# Fitting an antibody to an acidic and aromatic patch on a Pseudomonas antitoxin

This site asks a binder to cover exposed hydrophobic side chains, including a tryptophan and a phenylalanine, while accommodating the glutamates beside them and a glycine-rich tail that offers mostly backbone. The target is an antitoxin Xre/MbcA/ParS-like toxin-binding domain-containing protein from Pseudomonas, and the binder is an antibody Fv. All structures and binding changes here are computed, with no measurement to confirm them.

Target sequence: MIQNGISGSLERIAAASRLAEKVFESRPAAAQWMAKPNKALGGSAPVMLCETEIGARQVRSALLALEWGGTV

Starting design: VH: QVQLVQSGAEVKKPGASVKVSCKASGYTFTNAAIHWVRQAPGQGLEWMGRIVAGDGETKYAPRLQDRVTMTRDTSTSTVYMELSSLRSEDTAVYYCARLAAVGVAYWGQGTTVTVSS VL: DVVMTQSPLSLPVTLGQPASISCKSSQSLVDSNGYNDLNWFQQRPGQSPRRLIYWASNRASGVPDRFSGSGSGTDFTLKISRVEAEDVGVYYCMQDLQDPYTFGQGTRLEIK

Structure prediction before any mutation:
Amino acid sequence: MIQNGISGSLERIAAASRLAEKVFESRPAAAQWMAKPNKALGGSAPVMLCETEIGARQVRSALLALEWGGTV
Amino acid sequence: QVQLVQSGAEVKKPGASVKVSCKASGYTFTNAAIHWVRQAPGQGLEWMGRIVAGDGETKYAPRLQDRVTMTRDTSTSTVYMELSSLRSEDTAVYYCARLAAVGVAYWGQGTTVTVSS
Amino acid sequence: DVVMTQSPLSLPVTLGQPASISCKSSQSLVDSNGYNDLNWFQQRPGQSPRRLIYWASNRASGVPDRFSGSGSGTDFTLKISRVEAEDVGVYYCMQDLQDPYTFGQGTRLEIK
């Protein structure tokens, strides 16, 4: 149960990273986006937002919005 | 293996309408938007609008908004663009495109629409 | 509407030499996340357009590293370090900061 928080974060980071790689079609660009503080997401890096389920959903939503042709 | 396949060439008279289809494959259709861009002979590119495939929400270029309609059918993964009250200046190649903000953009093969009397 | 202005409109280049295309926007293209929403497309004769660059400087997957983009705000540049025969075509910049998306007039690159 308690380990689910840590392994859950790692699983959420992995899932977001895979989606970012599909969206960017560039592993370096996806990694940079995941690690860079994002002002529109409240100033946290996407990788840090994945610490929670709510933050991970925000990251996923931001990535899918890029598929619409706009910014978050 | 993303692919956008458009319907065939059309010849229309002024005042008619044209409806072009764009069938998508190789990705989750409802996650993305499809944009339409046209190109008159020997001319540049003009963005016409987009439709978000998941919910059907549309945004049209103001110059065309009273004549253009975009729809989609999620059961066939197909987007449609209809342009009404055609004029000779609407003669162009019409492209559908998956134009994400980042990464590779995917374009259909283009559909030639010729408007002549 | 955001006006996109390219120069030159015609660019004859000797094979193996560099080429440079300018694109200027009528307003800043910096979005709320700090990215420049500026794209470069290539259209080879008889083909659909192909994205080369997004966010001013990021190469799309599969684009050769001889293509590079730079600039910020209102001034942007596409460079080809050594022009090859397959680079013949028309190059467009496009902004996707706000609707309607708008393109530059195009720059026709030819081998002289």

Numbering runs sequentially along each chain and follows no antibody scheme. Binder residues are marked heavy or light, and unmarked residues belong to the target.

## The Glu25 loop and the aromatic patch

The first trial is heavy V104S + light D96S. Heavy Val104, in CDR-H3, rests against Glu25, while light Asp96 only grazes Gly69. With this pair, the binder is predicted to bind much more tightly, and the variant becomes the current lead.

Heavy Ser104 hydrogen-bonds to Glu25 through both backbone and side chain. Light Ser96 stays at the fringe, and heavy Val102 loses contact with Leu66. A hydroxyl plausibly suits a carboxylate better than methyl groups do, although neither mutation is tested alone.

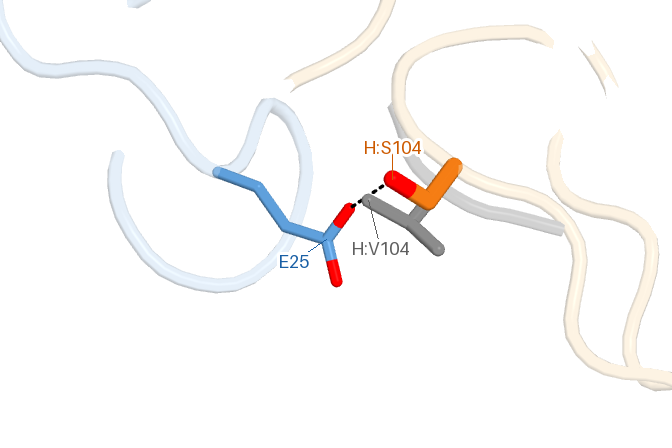
Heavy V104S beside Glu25, with the old side chain in gray, the new one in orange and the target in blue. In every panel, a dashed line is a polar contact in that particular model; some don't hold up in repeat predictions, and the text doesn't count them.

Next, heavy V52S replaces the CDR-H2 valine that lies against Trp68. Predicted affinity falls sharply, and the complex has no reliable modelled arrangement. In this sequence context, the valine's cover over the indole may help seat the target.

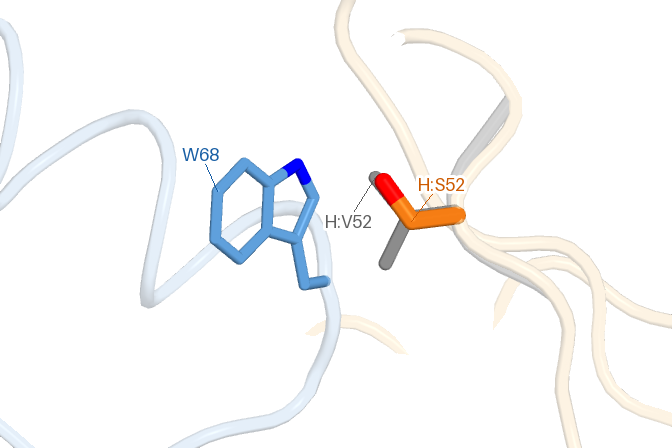
Heavy V52S near Trp68, with the variant laid onto the earlier design's pose.

Heavy V102I + light N33Q adds a carbon to each side chain. Heavy Val102 contacts Val23 and Phe24, while light Asn33 hydrogen-bonds to Asn38 and the backbone of Lys39, Ala40 and Val72. The variant's computed affinity is far below the current lead's, and it cannot be placed with confidence. Either site may lack room for the extra bulk.

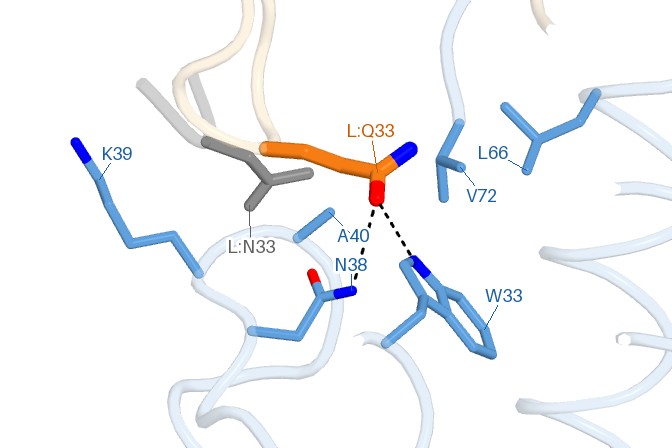
Light N33Q among Trp33, Asn38, Lys39, Ala40, Leu66 and Val72.

Heavy A33Y + light S32H introduces rings where heavy Ala33 sits against Trp68 and light Ser32 brushes Lys39. Compared with the current lead, the pair is predicted to reduce affinity greatly. No dependable binding mode emerges. Tyrosine crowding the tryptophan is a reasonable guess, but the histidine could contribute.

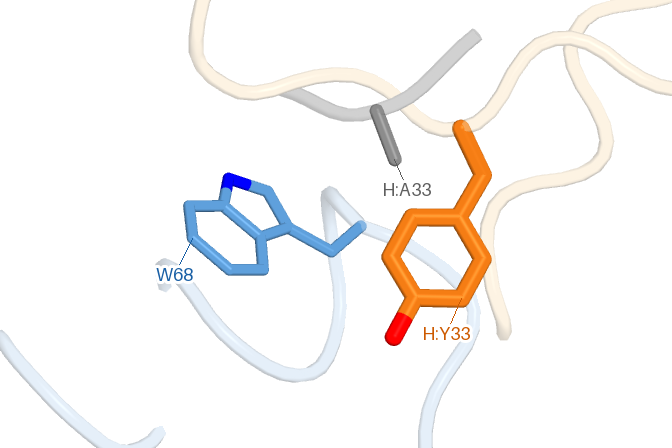
Heavy A33Y next to Trp68.

## Along CDR-H3

Heavy A101S adds a hydroxyl to an alanine that touches Leu66 and Gly69 and shares a backbone hydrogen bond with Leu66. The change seems to hurt badly in the prediction. The binder shifts, and heavy Ser101 keeps no stable target contact. Perhaps a hydroxyl so close to the main chain is poorly accommodated against the leucine.

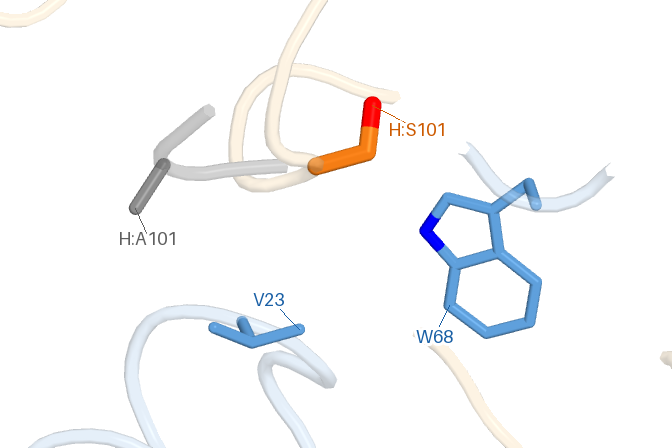
Heavy A101S with Val23 and Trp68, the old binder laid onto the new pose.

Heavy V52M + heavy A101Q lengthens both the valine on Trp68 and that same alanine on Leu66 and Gly69. With these mutations, the modelled binder holds the target less tightly. Both new residues keep the old contacts, and the glutamine adds a hydrogen bond to the Gly69 backbone. However, heavy His35 loses its bond to the Trp68 backbone, so the larger side chains may disturb their surroundings.

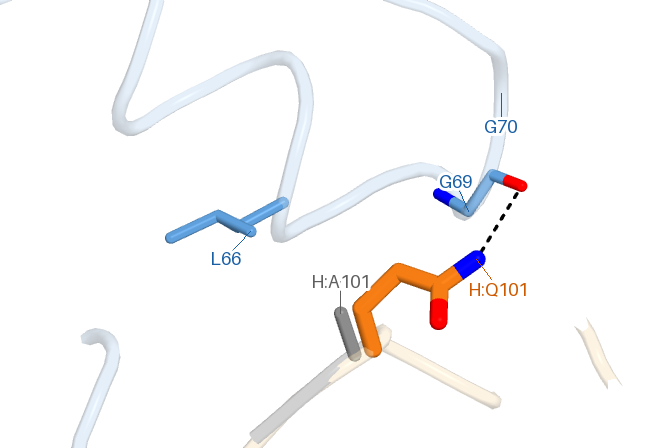
Heavy A101Q alongside Leu66, Gly69 and Gly70.

Heavy A100S modifies the neighboring alanine, which lies against Glu67. Predicted affinity holds roughly steady, and the current lead stays. Serine makes the same contact without gaining a hydrogen bond, which may be why its hydroxyl earns nothing.

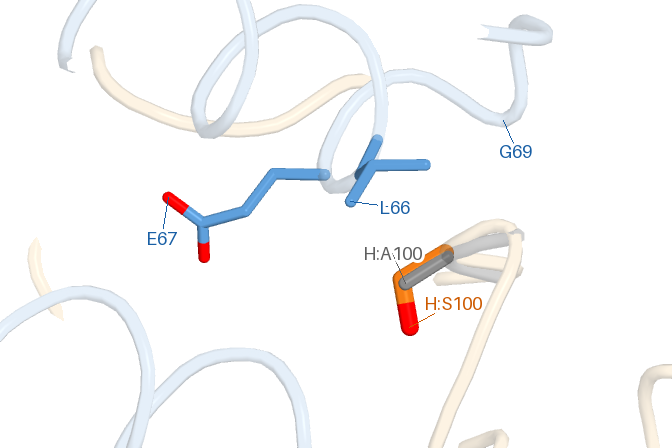
Heavy A100S with Leu66, Glu67 and Gly69.

Heavy S104Y replaces the serine that hydrogen-bonds to Glu25. This variant's expected affinity is greatly decreased relative to the current lead, and its placement is uncertain. Tyrosine also has a hydroxyl, but its ring probably carries that group too far out to do the same job.

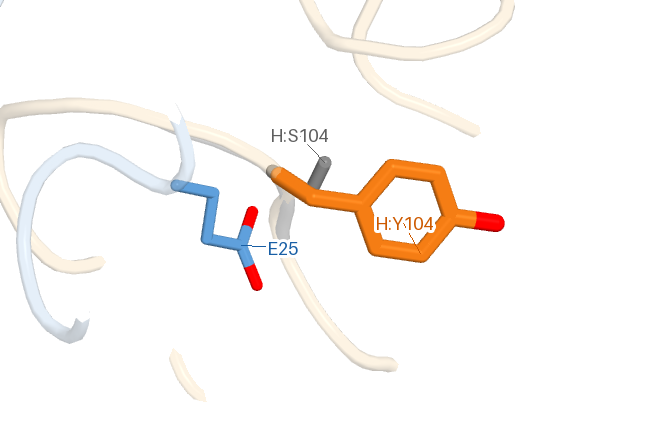
Heavy S104Y near Glu25, with the variant laid onto the earlier design's pose.

Heavy S104D swaps the same Glu25 partner for aspartate. Compared with the current lead, it is predicted to reduce affinity severely, again leaving no trustworthy structure. The likely cause is a negative charge facing another carboxylate, where a hydrogen-bond donor used to be.

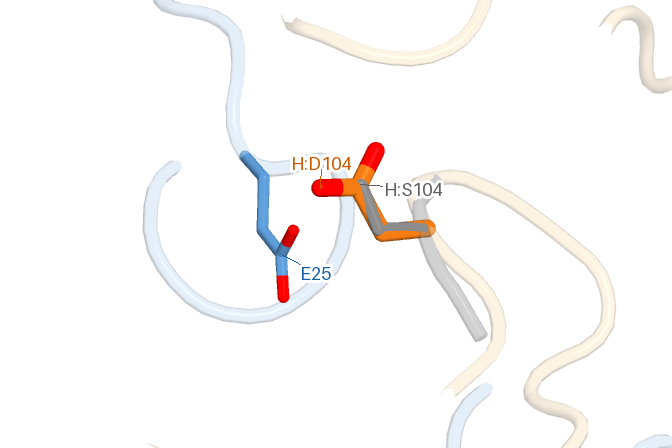
Heavy S104D beside Glu25.

Heavy A100T + light Y35N changes the alanine on Glu67 and a CDR-L1 tyrosine that skims Trp33 and Lys36. The combination seems to hurt predicted binding. Threonine still touches Glu67, whereas light Asn35 has no lasting contact. The cost could come from the branched side chain, the missing ring or both.

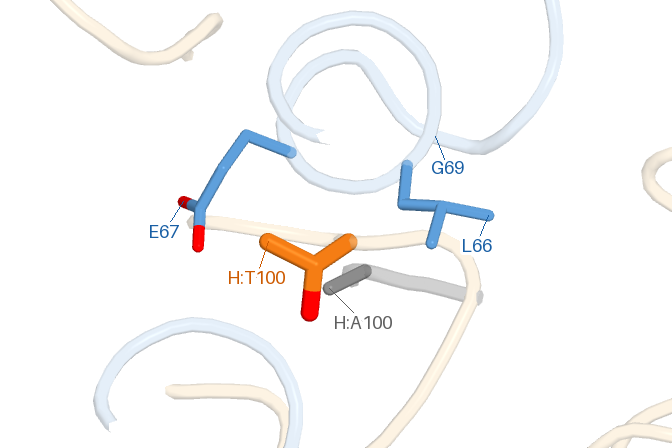
Heavy A100T with Leu66, Glu67 and Gly69.

## The light-chain rim and CDR-H1

Light N33Y replaces the asparagine bonded to Asn38 and to the backbone of Lys39, Ala40 and Val72. With tyrosine here, the binder is expected to bind less tightly. The ring leans on Asn38 and Ala40, but the hydrogen bonds are gone, and the packing apparently does not repay their loss.

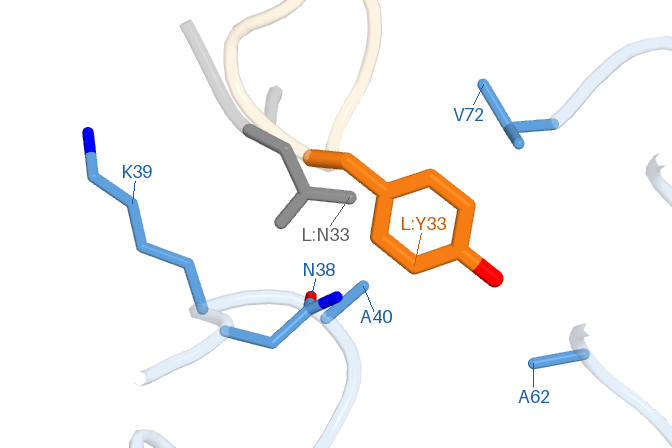
Light N33Y among Asn38, Lys39, Ala40, Ala62 and Val72.

In heavy N31H + heavy A100F, the outgoing asparagine touches Leu64 and bonds to Trp68 through its own backbone, while the alanine touches Glu67. Computed affinity falls steeply, with no convincing bound arrangement. Phenylalanine may be too large for heavy position 100, though its effect cannot be separated from the histidine's.

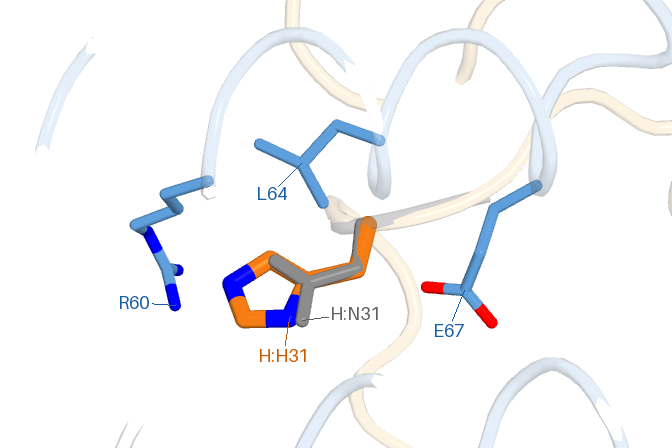
Heavy N31H near Arg60, Leu64 and Glu67, with the variant laid onto the earlier design's pose.

Light S61Y alters a CDR-L2 serine that scarcely reaches Glu25. The variant's predicted affinity about matches that of the current lead, which is retained. Tyrosine makes equally little contact, suggesting that this position is too peripheral to matter much.

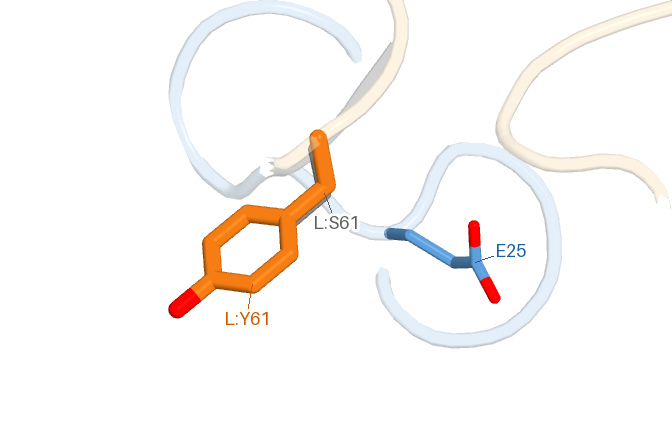
Light S61Y and Glu25.

Heavy N31D + light Y35F revisits the asparagine at Leu64 and Trp68 and the tyrosine near Trp33 and Lys36. Against the current lead, the pair is predicted to reduce affinity. Heavy Asp31 keeps the backbone bond and gains a salt bridge to Lys22, but no longer rests on Leu64. Light Phe35 grazes only Trp33. Lost packing, the nearby charge of Glu67 or the missing hydroxyl might outweigh the new ion pair.

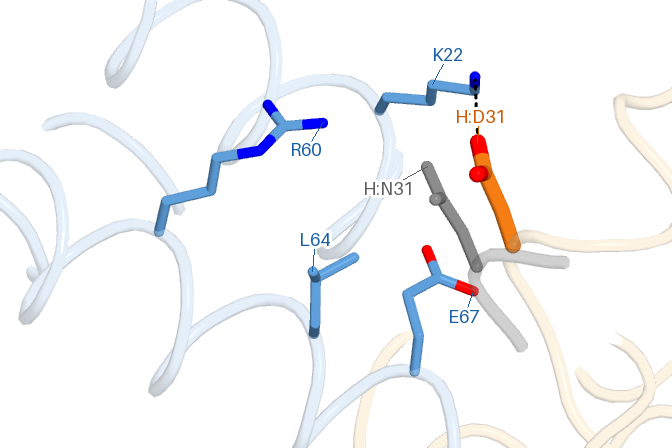
Heavy N31D with Lys22, Arg60, Leu64 and Glu67.

## Around Trp68 and the glycine-rich tail

Light Y101F removes the CDR-L3 hydroxyl that hydrogen-bonds to the Gly69 backbone. The change seems to help predicted binding, and it joins the current lead. Phenylalanine only brushes Gly69, so the contacts do not explain the gain.

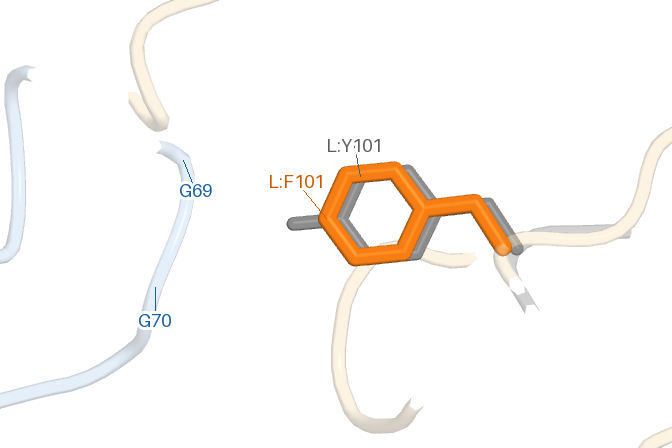
Light Y101F beside Gly69 and Gly70.

Heavy N31R + heavy V52S replaces the asparagine contacting Leu64 and Trp68, together with the valine against Trp68. With both mutations, the binder is predicted to bind more tightly, and the pair is kept.

Heavy Arg31 lies along Leu64 and Glu67 and forms a salt bridge with the glutamate, despite the positive charges of Lys22 and Arg60 nearby. Heavy Ser52 hydrogen-bonds to Trp68. Contacts around the tail also rearrange. Heavy Ala33 gains a backbone bond with Trp68, heavy His35 switches from the Trp68 backbone to that of Gly69, and heavy Arg50 meets Gly70. Heavy Ala101 releases Gly69, and light Asp31 releases Thr71.

Heavy V52S alone is strongly unfavorable in the earlier lead, so context appears to matter. The arginine, light Phe101 or both may support an arrangement in which serine is useful, or the arginine may simply outweigh its cost.

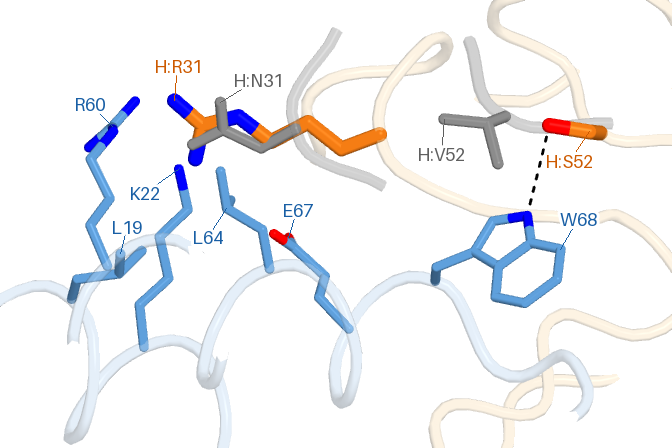
Heavy N31R + heavy V52S with Leu19, Lys22, Arg60, Leu64, Glu67 and Trp68.

## The whole interface

The best design carries heavy N31R + V52S + V104S and light D96S + Y101F. It is predicted to bind far better than the starting design, with a confidently modelled interface.

Final design: VH: QVQLVQSGAEVKKPGASVKVSCKASGYTFTRAAIHWVRQAPGQGLEWMGRISAGDGETKYAPRLQDRVTMTRDTSTSTVYMELSSLRSEDTAVYYCARLAAVGSAYWGQGTTVTVSS VL: DVVMTQSPLSLPVTLGQPASISCKSSQSLVDSNGYNDLNWFQQRPGQSPRRLIYWASNRASGVPDRFSGSGSGTDFTLKISRVEAEDVGVYYCMQSLQDPFTFGQGTRLEIK

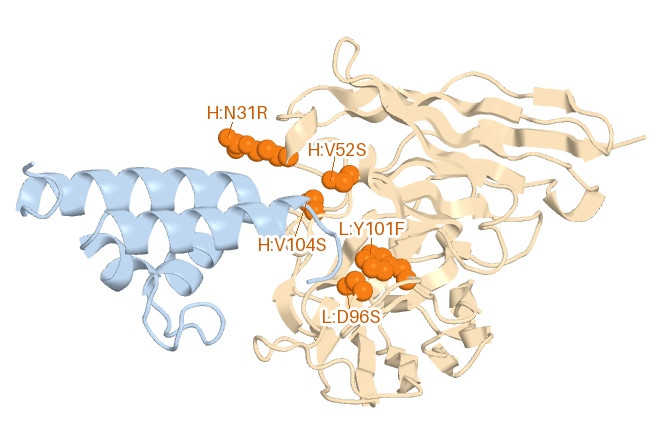
The final complex, with the target in pale blue, the binder in pale orange and side chains that differ from the start as orange spheres.

The predictions favor complementary partners for the glutamates. Glu25 takes hydrogen bonds from heavy Ser104 and heavy Tyr106, while Glu67 pairs with heavy Arg98 and heavy Arg31. Nonpolar cover for Phe24 and Leu66 comes from heavy Val102 and light Trp55. Of these, heavy Arg98, heavy Tyr106 and light Trp55 are never varied, so their importance is inferred from contacts.

Near the target's last helix, small residues are favored: alanine at heavy 33 and 101, and alanine or serine at heavy 100. Light 101 does better with phenylalanine than tyrosine. Light 33 prefers asparagine to tyrosine, although in the final model it only rests against Ala40.

The predictions argue against a large ring or a negative charge at heavy 104, against serine at heavy 101 and, less certainly, against extra bulk at heavy 33 and 100 to 102. Serine at heavy 52 is supported only in the company of heavy Arg31 and light Phe101.